Student: How can a nanobody grip a surface that mixes greasy methionines, exposed backbone and charges of both signs? That is the problem at this site on the DUF393 domain-containing protein from an Acidobacteriota bacterium.

The target sequence is: MLLIAYDGECSLCIRRADWLKRQDTQAQLMLFPLQHPELVRMAPELAGRKLHGQVHGMDLTTREVFIAEELLRPLLRALPRWAWLTPFLLIPGLRSWIGRWFLSKT

The starting nanobody is: EVQLVESGGGLVQTGDSLRLSCAASGSSLEIYLMAWFRQAPGKQRELVARVFDEDNIGYADFAKVRFTISRDTAKQTVYLQMSSLRPEDTAVYYCAVVTSKGTYWGQGTQVTVSS

The predicted pose of the binder on its target:
Amino acid sequence: MLLIAYDGECSLCIRRADWLKRQDTQAQLMLFPLQHPELVRMAPELAGRKLHGQVHGMDLTTREVFIAEELLRPLLRALPRWAWLTPFLLIPGLRSWIGRWFLSKT
Amino acid sequence: EVQLVESGGGLVQTGDSLRLSCAASGSSLEIYLMAWFRQAPGKQRELVARVFDEDNIGYADFAKVRFTISRDTAKQTVYLQMSSLRPEDTAVYYCAVVTSKGTYWGQGTQVTVSS
């Protein structure tokens, strides 16, 4: 299960999170706005981090933290429709392009 | 630190209902998320359902219509109500809990659905 913290005051970020929820057919994603009061209690590893316009996430099983494009690999693996894109993350130009598509950081 | 006791598994027939229970105990940690996973013979373990609170519940596609997850926070217990059971639901069902210190797993309970 992958926790994703997004900016709950950003309308594009909210729309992208809603789209990701619809892609998450196996319930592998937990999407919370940064402003959610339980986020600090559930994922203290993220609590001491400032978001610099970057999306943050954590694997709830391993407690590994992911920042920005680091989220792409676990995110794509969690989404059956999009998992085939995972090998292309080894190519820096494609990784950036895929990141702009999935992570809404612009 | 957290001990999980699963119950309610067994042998049932196609179309039957079954209710699984998982009670968490131990020196108290705050439990934020409770979940059910299953593993059929020769298949990978897969999420069935998860519950954070009353407004944050997720189901795998195969479970959305037929299964209901619920949580009793006072008893630190998670339930899985399974309805309209099918032979493909035959698996070992595992309880999982997420705390600030890690994820803990139960030993599993066998559910067998005969045709």
């Amino acid at each position: 299960m992958l926790l994703i913290a997004y900016d709950g005051e950003c309308s594009l970020c909210i729309r992208r999170a809603d789209w990701l929820k619809r892609q998450d057919t196996q319930a592998q994603l937990m999407l919370f706005p940064l402003q959610h009061p339980e986020l600090v209690r559930m994922a203290p590893e993220l609590a001491g981090r400032k978001l610099h316009g970057q999306v943050h996430g954590m694997d709830l099983t391993t407690r590994e933290v992911f920042i920005a494009e680091e989220l792409l690999r676990p995110l794509l693996r969690a989404l059956p429709r999009w998992a085939w894109l995972t090998p292309f993350l080894l190519i820096p130009g494609l990784r950036s392009w895929i990141g702009r598509w999935f992570l809404s950081k612009t | 630190e957290v001990q999980l006791v699963e119950s309610g598994g067994g042998l049932v027939q196609t179309g039957d209902s079954l209710r699984l229970s998982c009670a968490a105990s131990g020196s108290s940690l705050e439990i934020y998320l409770m979940a059910w996973f299953r593993q059929a013979p020769g298949k990978q373990r897969e999420l069935v359902a998860r519950v954070f609170d009353e407004d944050n519940i997720g189901y795998a596609d195969f479970a959305k219509v037929r299964f209901t997850i619920s949580r009793d926070t006072a008893k630190q217990t998670v339930y899985l109500q399974m309805s309209s059971l099918r032979p493909e639901d035959t698996a070992v069902y595992y309880c999982a809990v997420v705390t600030s210190k890690g994820t803990y797993w139960g030993q599993g309970t066998q559910v067998t659905v005969s045709s």

Tutor: Every structure and outcome here comes from prediction rather than measurement. Numbering runs sequentially along each chain, without an antibody scheme. Initially, the binder's CDR1 meets target Arg41 and Met42 on a helix, CDR2 lies against target Met30 and Phe32 on a strand, and CDR3 reaches target Leu60 and Arg63. Each candidate is compared with the working design, the best so far.

Student: What does G102A do?

Tutor: It brings a predicted gain and is kept. This CDR3 position only grazes target Arg63 with either residue, so contacts don't explain it. Alanine may help by restricting the loop's flexibility.

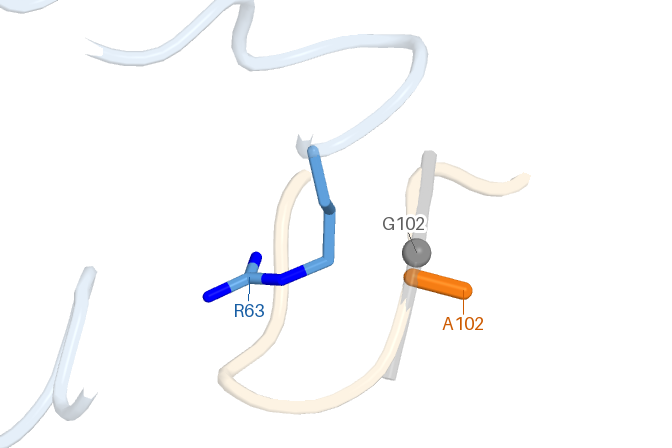
G102A beside target Arg63, with the old side chain gray, the new one orange and target residues blue. In every panel, a dashed line is a polar contact in that particular model; some don't hold up in repeat predictions, and the text doesn't count them.

Student: And K101W, next door?

Tutor: Predicted affinity is lower, so Lys101 stays. Both side chains hardly reach target Arg63. The large ring finds no new packing to offset whatever the charged lysine contributes.

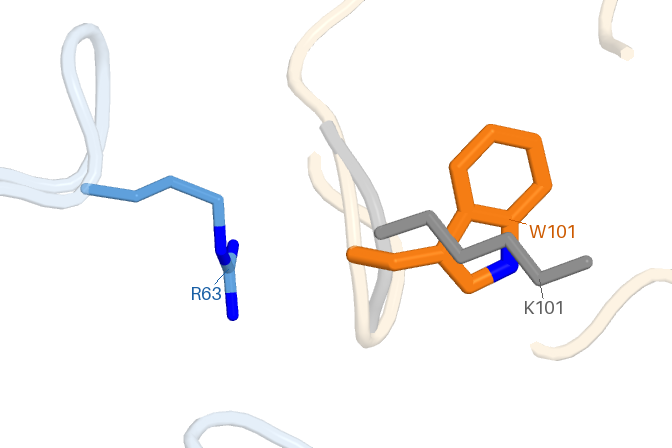
K101W with target Arg63.

Student: What about F52I+G58A+T103R?

Tutor: That is a large predicted loss, with no reliable pose. In the working design, binder Phe52 rests on target Met30, Phe32, Glu38 and Met42, Gly58 skims target Ala27, and Thr103 hydrogen-bonds to the target's Leu60 backbone. Any of the three mutations could be responsible.

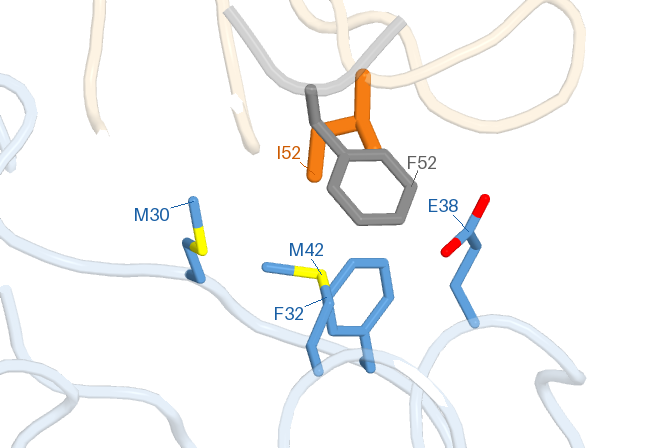
F52I with target Met30, Phe32, Glu38 and Met42.

Student: How does T103N fare alone?

Tutor: It is computed to be strongly unfavorable, and the complex cannot be placed with confidence. Asparagine can form hydrogen bonds too, but it is longer and lacks threonine's beta branch. The CDR3 bond to target Leu60 may need threonine's particular geometry.

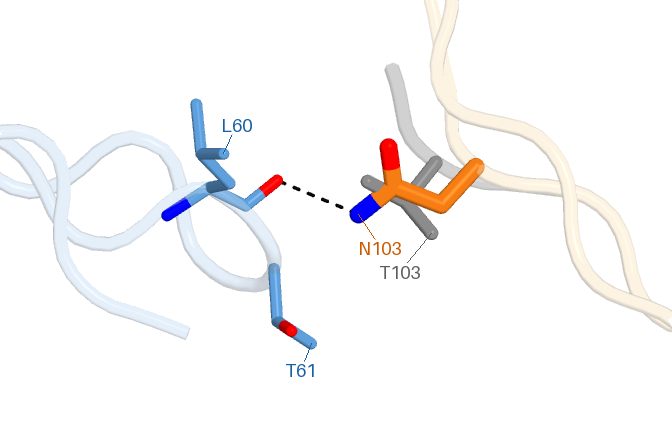
T103N with target Leu60 and Thr61.

Student: What happens with T99D?

Tutor: Predicted affinity drops. This CDR3 residue hydrogen-bonds to target Arg63 through its backbone, both before and after. Aspartate gains no salt bridge, so it may add a charge that is costly to accommodate.

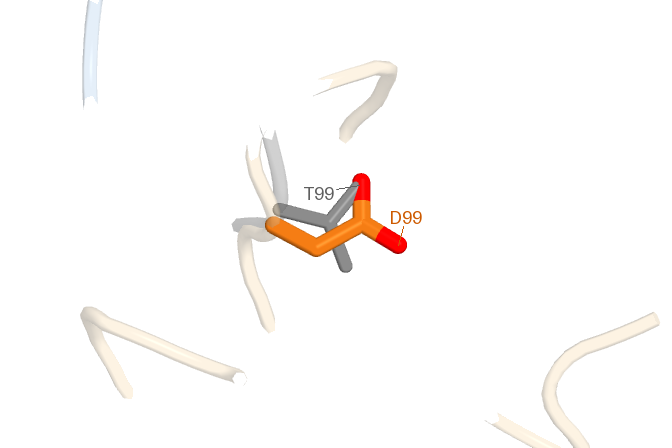
T99D, with no target residue near enough to draw.

Student: And G58Y+Y59F+T99D?

Tutor: The predicted loss is large, and no dependable pose emerges. Beforehand, binder Gly58 and Tyr59 in CDR2 only brush the target loop around Ala27. T99D is already unfavorable alone, but the effects of the other two can't be separated.

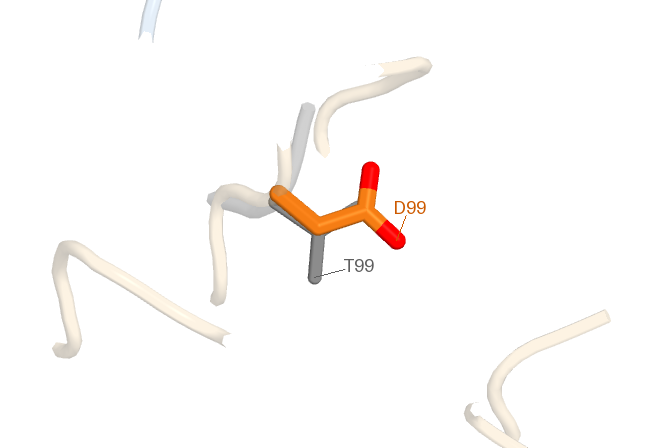
T99D within the triple mutant, with no target residue near enough to draw.

Student: What does A102D give?

Tutor: Predicted affinity is essentially unchanged, and Ala102 stays. Aspartate remains at the fringe of target Arg63 without forming a salt bridge. Simply having an opposite charge nearby brings no evident reward.

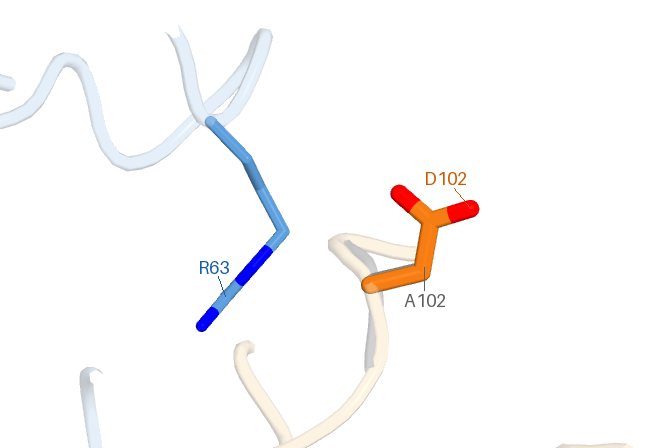
A102D with target Arg63.

Student: How about Y32F+G58Y+T103S?

Tutor: Predicted affinity is far lower, with no trustworthy pose. The mutations alter binder Tyr32, which lies against target Arg41 and Met42, add bulk near target Ala27, and change the threonine bonded to target Leu60. This candidate cannot tell us which matters most.

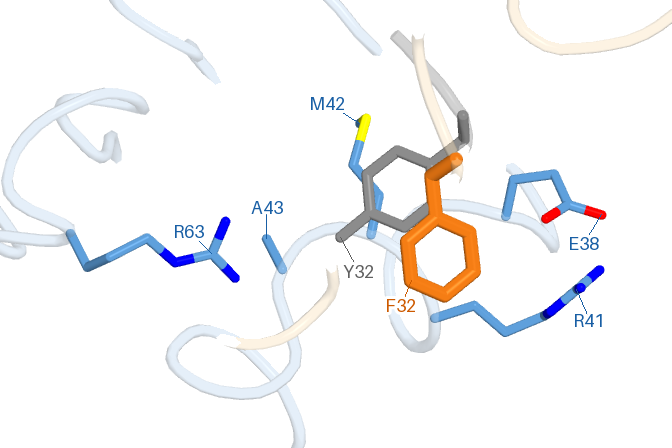
Y32F within the triple mutant, with target Glu38, Arg41, Met42, Ala43 and Arg63.

Student: And Y32F by itself?

Tutor: It is computed to be favorable and joins G102A in the working design. The CDR1 ring still packs against target Arg41 and Met42. Removing the hydroxyl may spare the cost of partly burying a polar group. The preceding loss therefore probably involves G58Y, T103S or the combination.

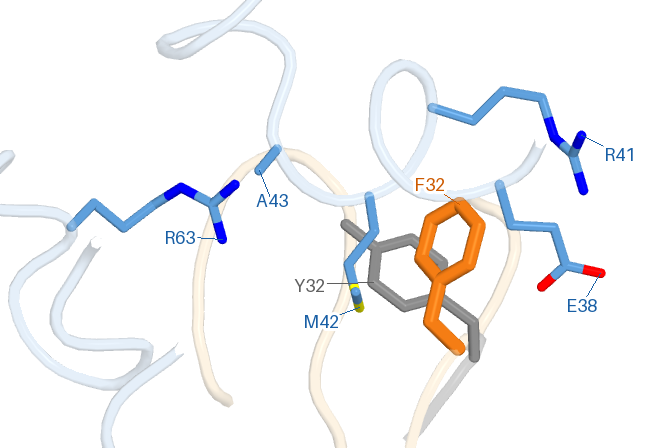
Y32F with target Glu38, Arg41, Met42, Ala43 and Arg63.

Student: What if A102G restores the glycine?

Tutor: That gives a predicted loss, so alanine remains. The marginal contact with target Arg63 is unchanged. Since alanine and aspartate perform alike and glycine trails, backbone restraint is a plausible explanation.

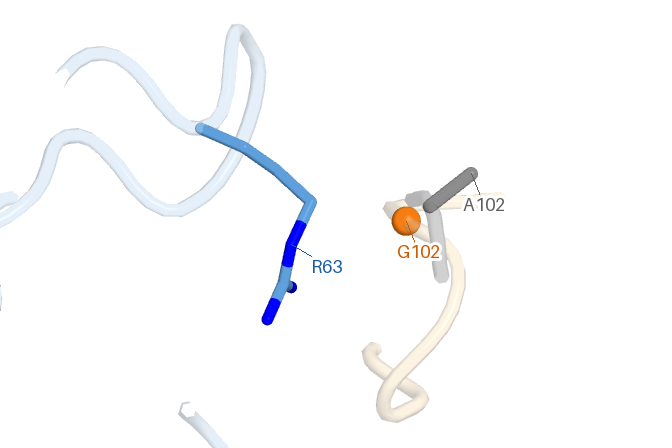
A102G with target Arg63.

Student: What about E30R+G58A+K101R?

Tutor: Predicted affinity is higher, and all three are carried forward. In CDR1, Glu30 forms a salt bridge with target Arg41 but sits near the like-charged target Glu38. Arg30 reverses this, pairing with Glu38 while lying near Arg41. Binder Ala58 and Arg101 still only graze target Ala27 and Arg63, respectively. Elsewhere, binder Ala60 gains packing against target Gln26, and binder Val98 against target Met42. No single mutation can take the credit.

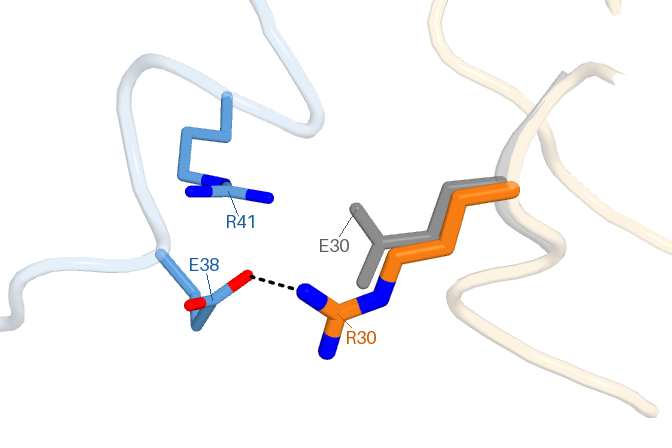
E30R with target Glu38 and Arg41.

Student: What does R30Y do there?

Tutor: It causes a large predicted loss. Tyrosine hydrogen-bonds to target Glu38 and leans on target Arg41, but the salt bridge disappears, as does binder Val98's contact with target Met42. Relieving the like-charge contact apparently doesn't compensate for losing the ion pair.

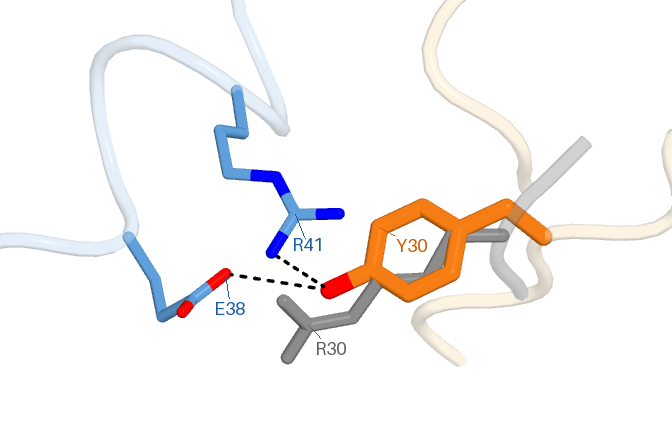
R30Y with target Glu38 and Arg41.

Student: And R30N+F32N+S100M?

Tutor: The set is computed to be highly unfavorable, and its pose is uncertain. It removes the charge that pairs with target Glu38 and the ring covering target Arg41 and Met42. It also enlarges binder Ser100, which nestles against target Pro44. Each is a plausible cause.

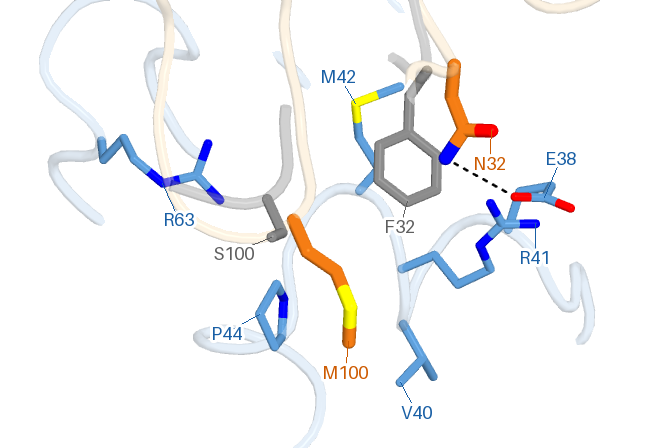
S100M and F32N with target Glu38, Val40, Arg41, Met42, Pro44 and Arg63.

Student: How does S100N come out?

Tutor: Predicted affinity falls sharply. The backbone hydrogen bond to target Arg63 survives, but packing against target Pro44 is lost, along with binder Val98's contact with target Met42. This suggests that CDR3 needs a small residue here to sit close to the helix.

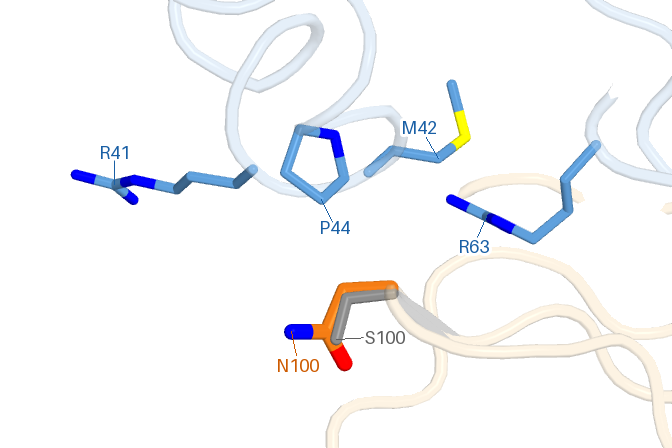
S100N with target Arg41, Met42, Pro44 and Arg63.

Student: What about R101S?

Tutor: It is a predicted loss. Neither residue does more than brush target Arg63, although binder Val98 again leaves target Met42. With tryptophan also unfavorable, a long, positive side chain seems preferred, perhaps through an indirect effect on the loop. The direct contacts offer no explanation.

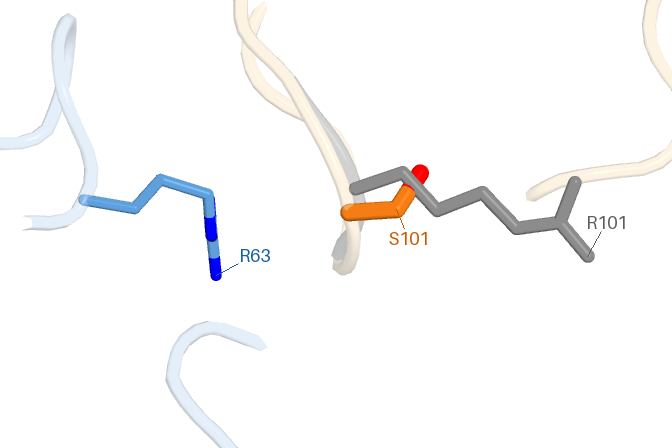
R101S with target Arg63.

Student: And F52L?

Tutor: That is computed to be unfavorable. Leucine keeps contact with target Phe32 but loses target Met30, Glu38 and Met42, and the packing of binder Val98 on Met42 goes too. Hydrophobicity alone seems insufficient, since the broad ring bridges strand and helix where leucine does not.

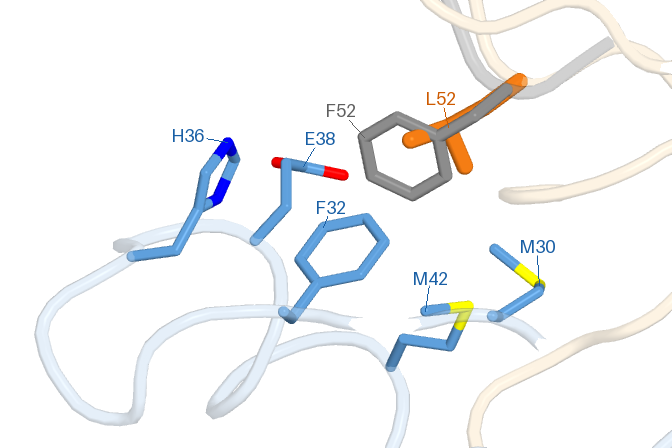
F52L with target Met30, Phe32, His36, Glu38 and Met42.

Student: What happens with R50H+S100E+A102Y?

Tutor: Predicted affinity is much lower, with no convincing pose. Binder Arg50 in CDR2 normally lies along target Met1 and Met30 and hydrogen-bonds to the target's Leu29 backbone. Histidine may lack that reach, glutamate may crowd target Pro44, and tyrosine adds bulk to CDR3. Their contributions remain unresolved.

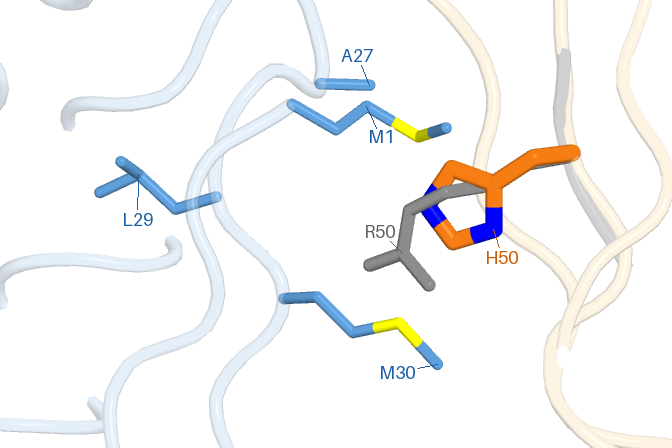
R50H laid onto the earlier design's pose, with target Met1, Ala27, Leu29 and Met30.

Student: What does Y59G do?

Tutor: It makes no appreciable predicted difference, so Tyr59 stays. Either residue makes only glancing contact with target Ala27, suggesting that this ring contributes little to the interface.

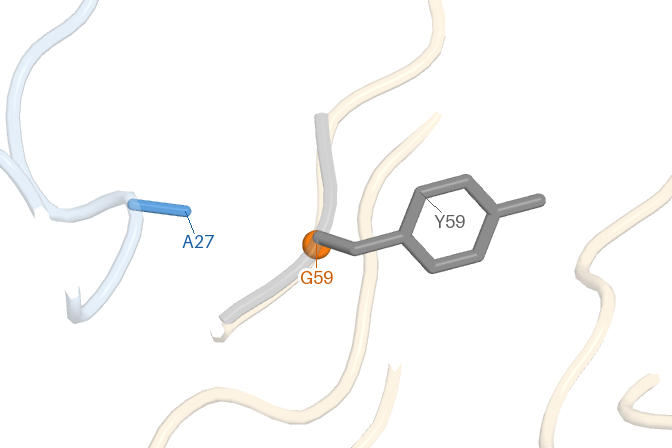
Y59G with target Ala27.

Student: Which design is best overall?

Tutor: The one carrying E30R+Y32F+G58A+K101R+G102A. Its predicted affinity is far higher than the starting nanobody's, though confidence in the modelled interface is moderate.

Its sequence is: EVQLVESGGGLVQTGDSLRLSCAASGSSLRIFLMAWFRQAPGKQRELVARVFDEDNIAYADFAKVRFTISRDTAKQTVYLQMSSLRPEDTAVYYCAVVTSRATYWGQGTQVTVSS

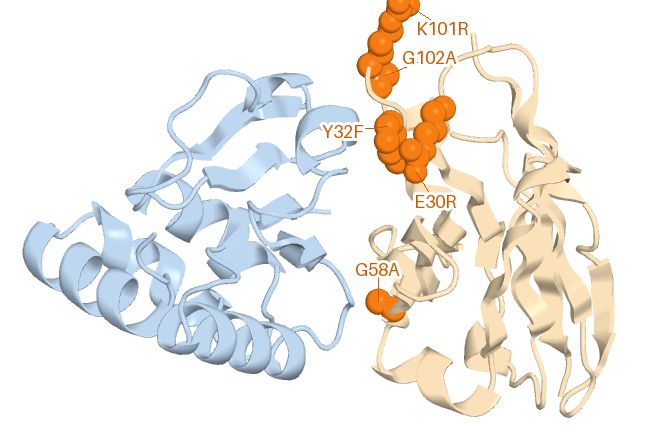
The final complex, with the target pale blue, the binder pale orange and side chains differing from the start as orange spheres.

Student: So what does this target want from a binder?

Tutor: The predictions favor aromatic rings around target Met42, with binder Phe32 against the helix and binder Phe52 spanning to the strand. At binder position 30 they favor arginine, which pairs with target Glu38. In CDR3 they favor a small Ser100 against target Pro44, Thr99 and Ser100 offering their backbone to target Arg63, and Thr103 bonded to the target's Leu60 backbone. A positive residue at 101 and something other than glycine at 102 are also preferred, despite making little contact.

Binder Leu33, Phe37 and Arg50 cover the patch around target Met1 and Met30, while binder Leu47, Ala60 and Asp61 meet the loop from target Thr25 to Ala27. None of these is tested alone, so their preferences are less certain.

The predictions argue against shrinking the ring at binder position 52, putting tyrosine at 30, enlarging Ser100 or replacing Thr103. They also give no reward for adding aspartate at 99 or 102 merely because target Arg63 is nearby.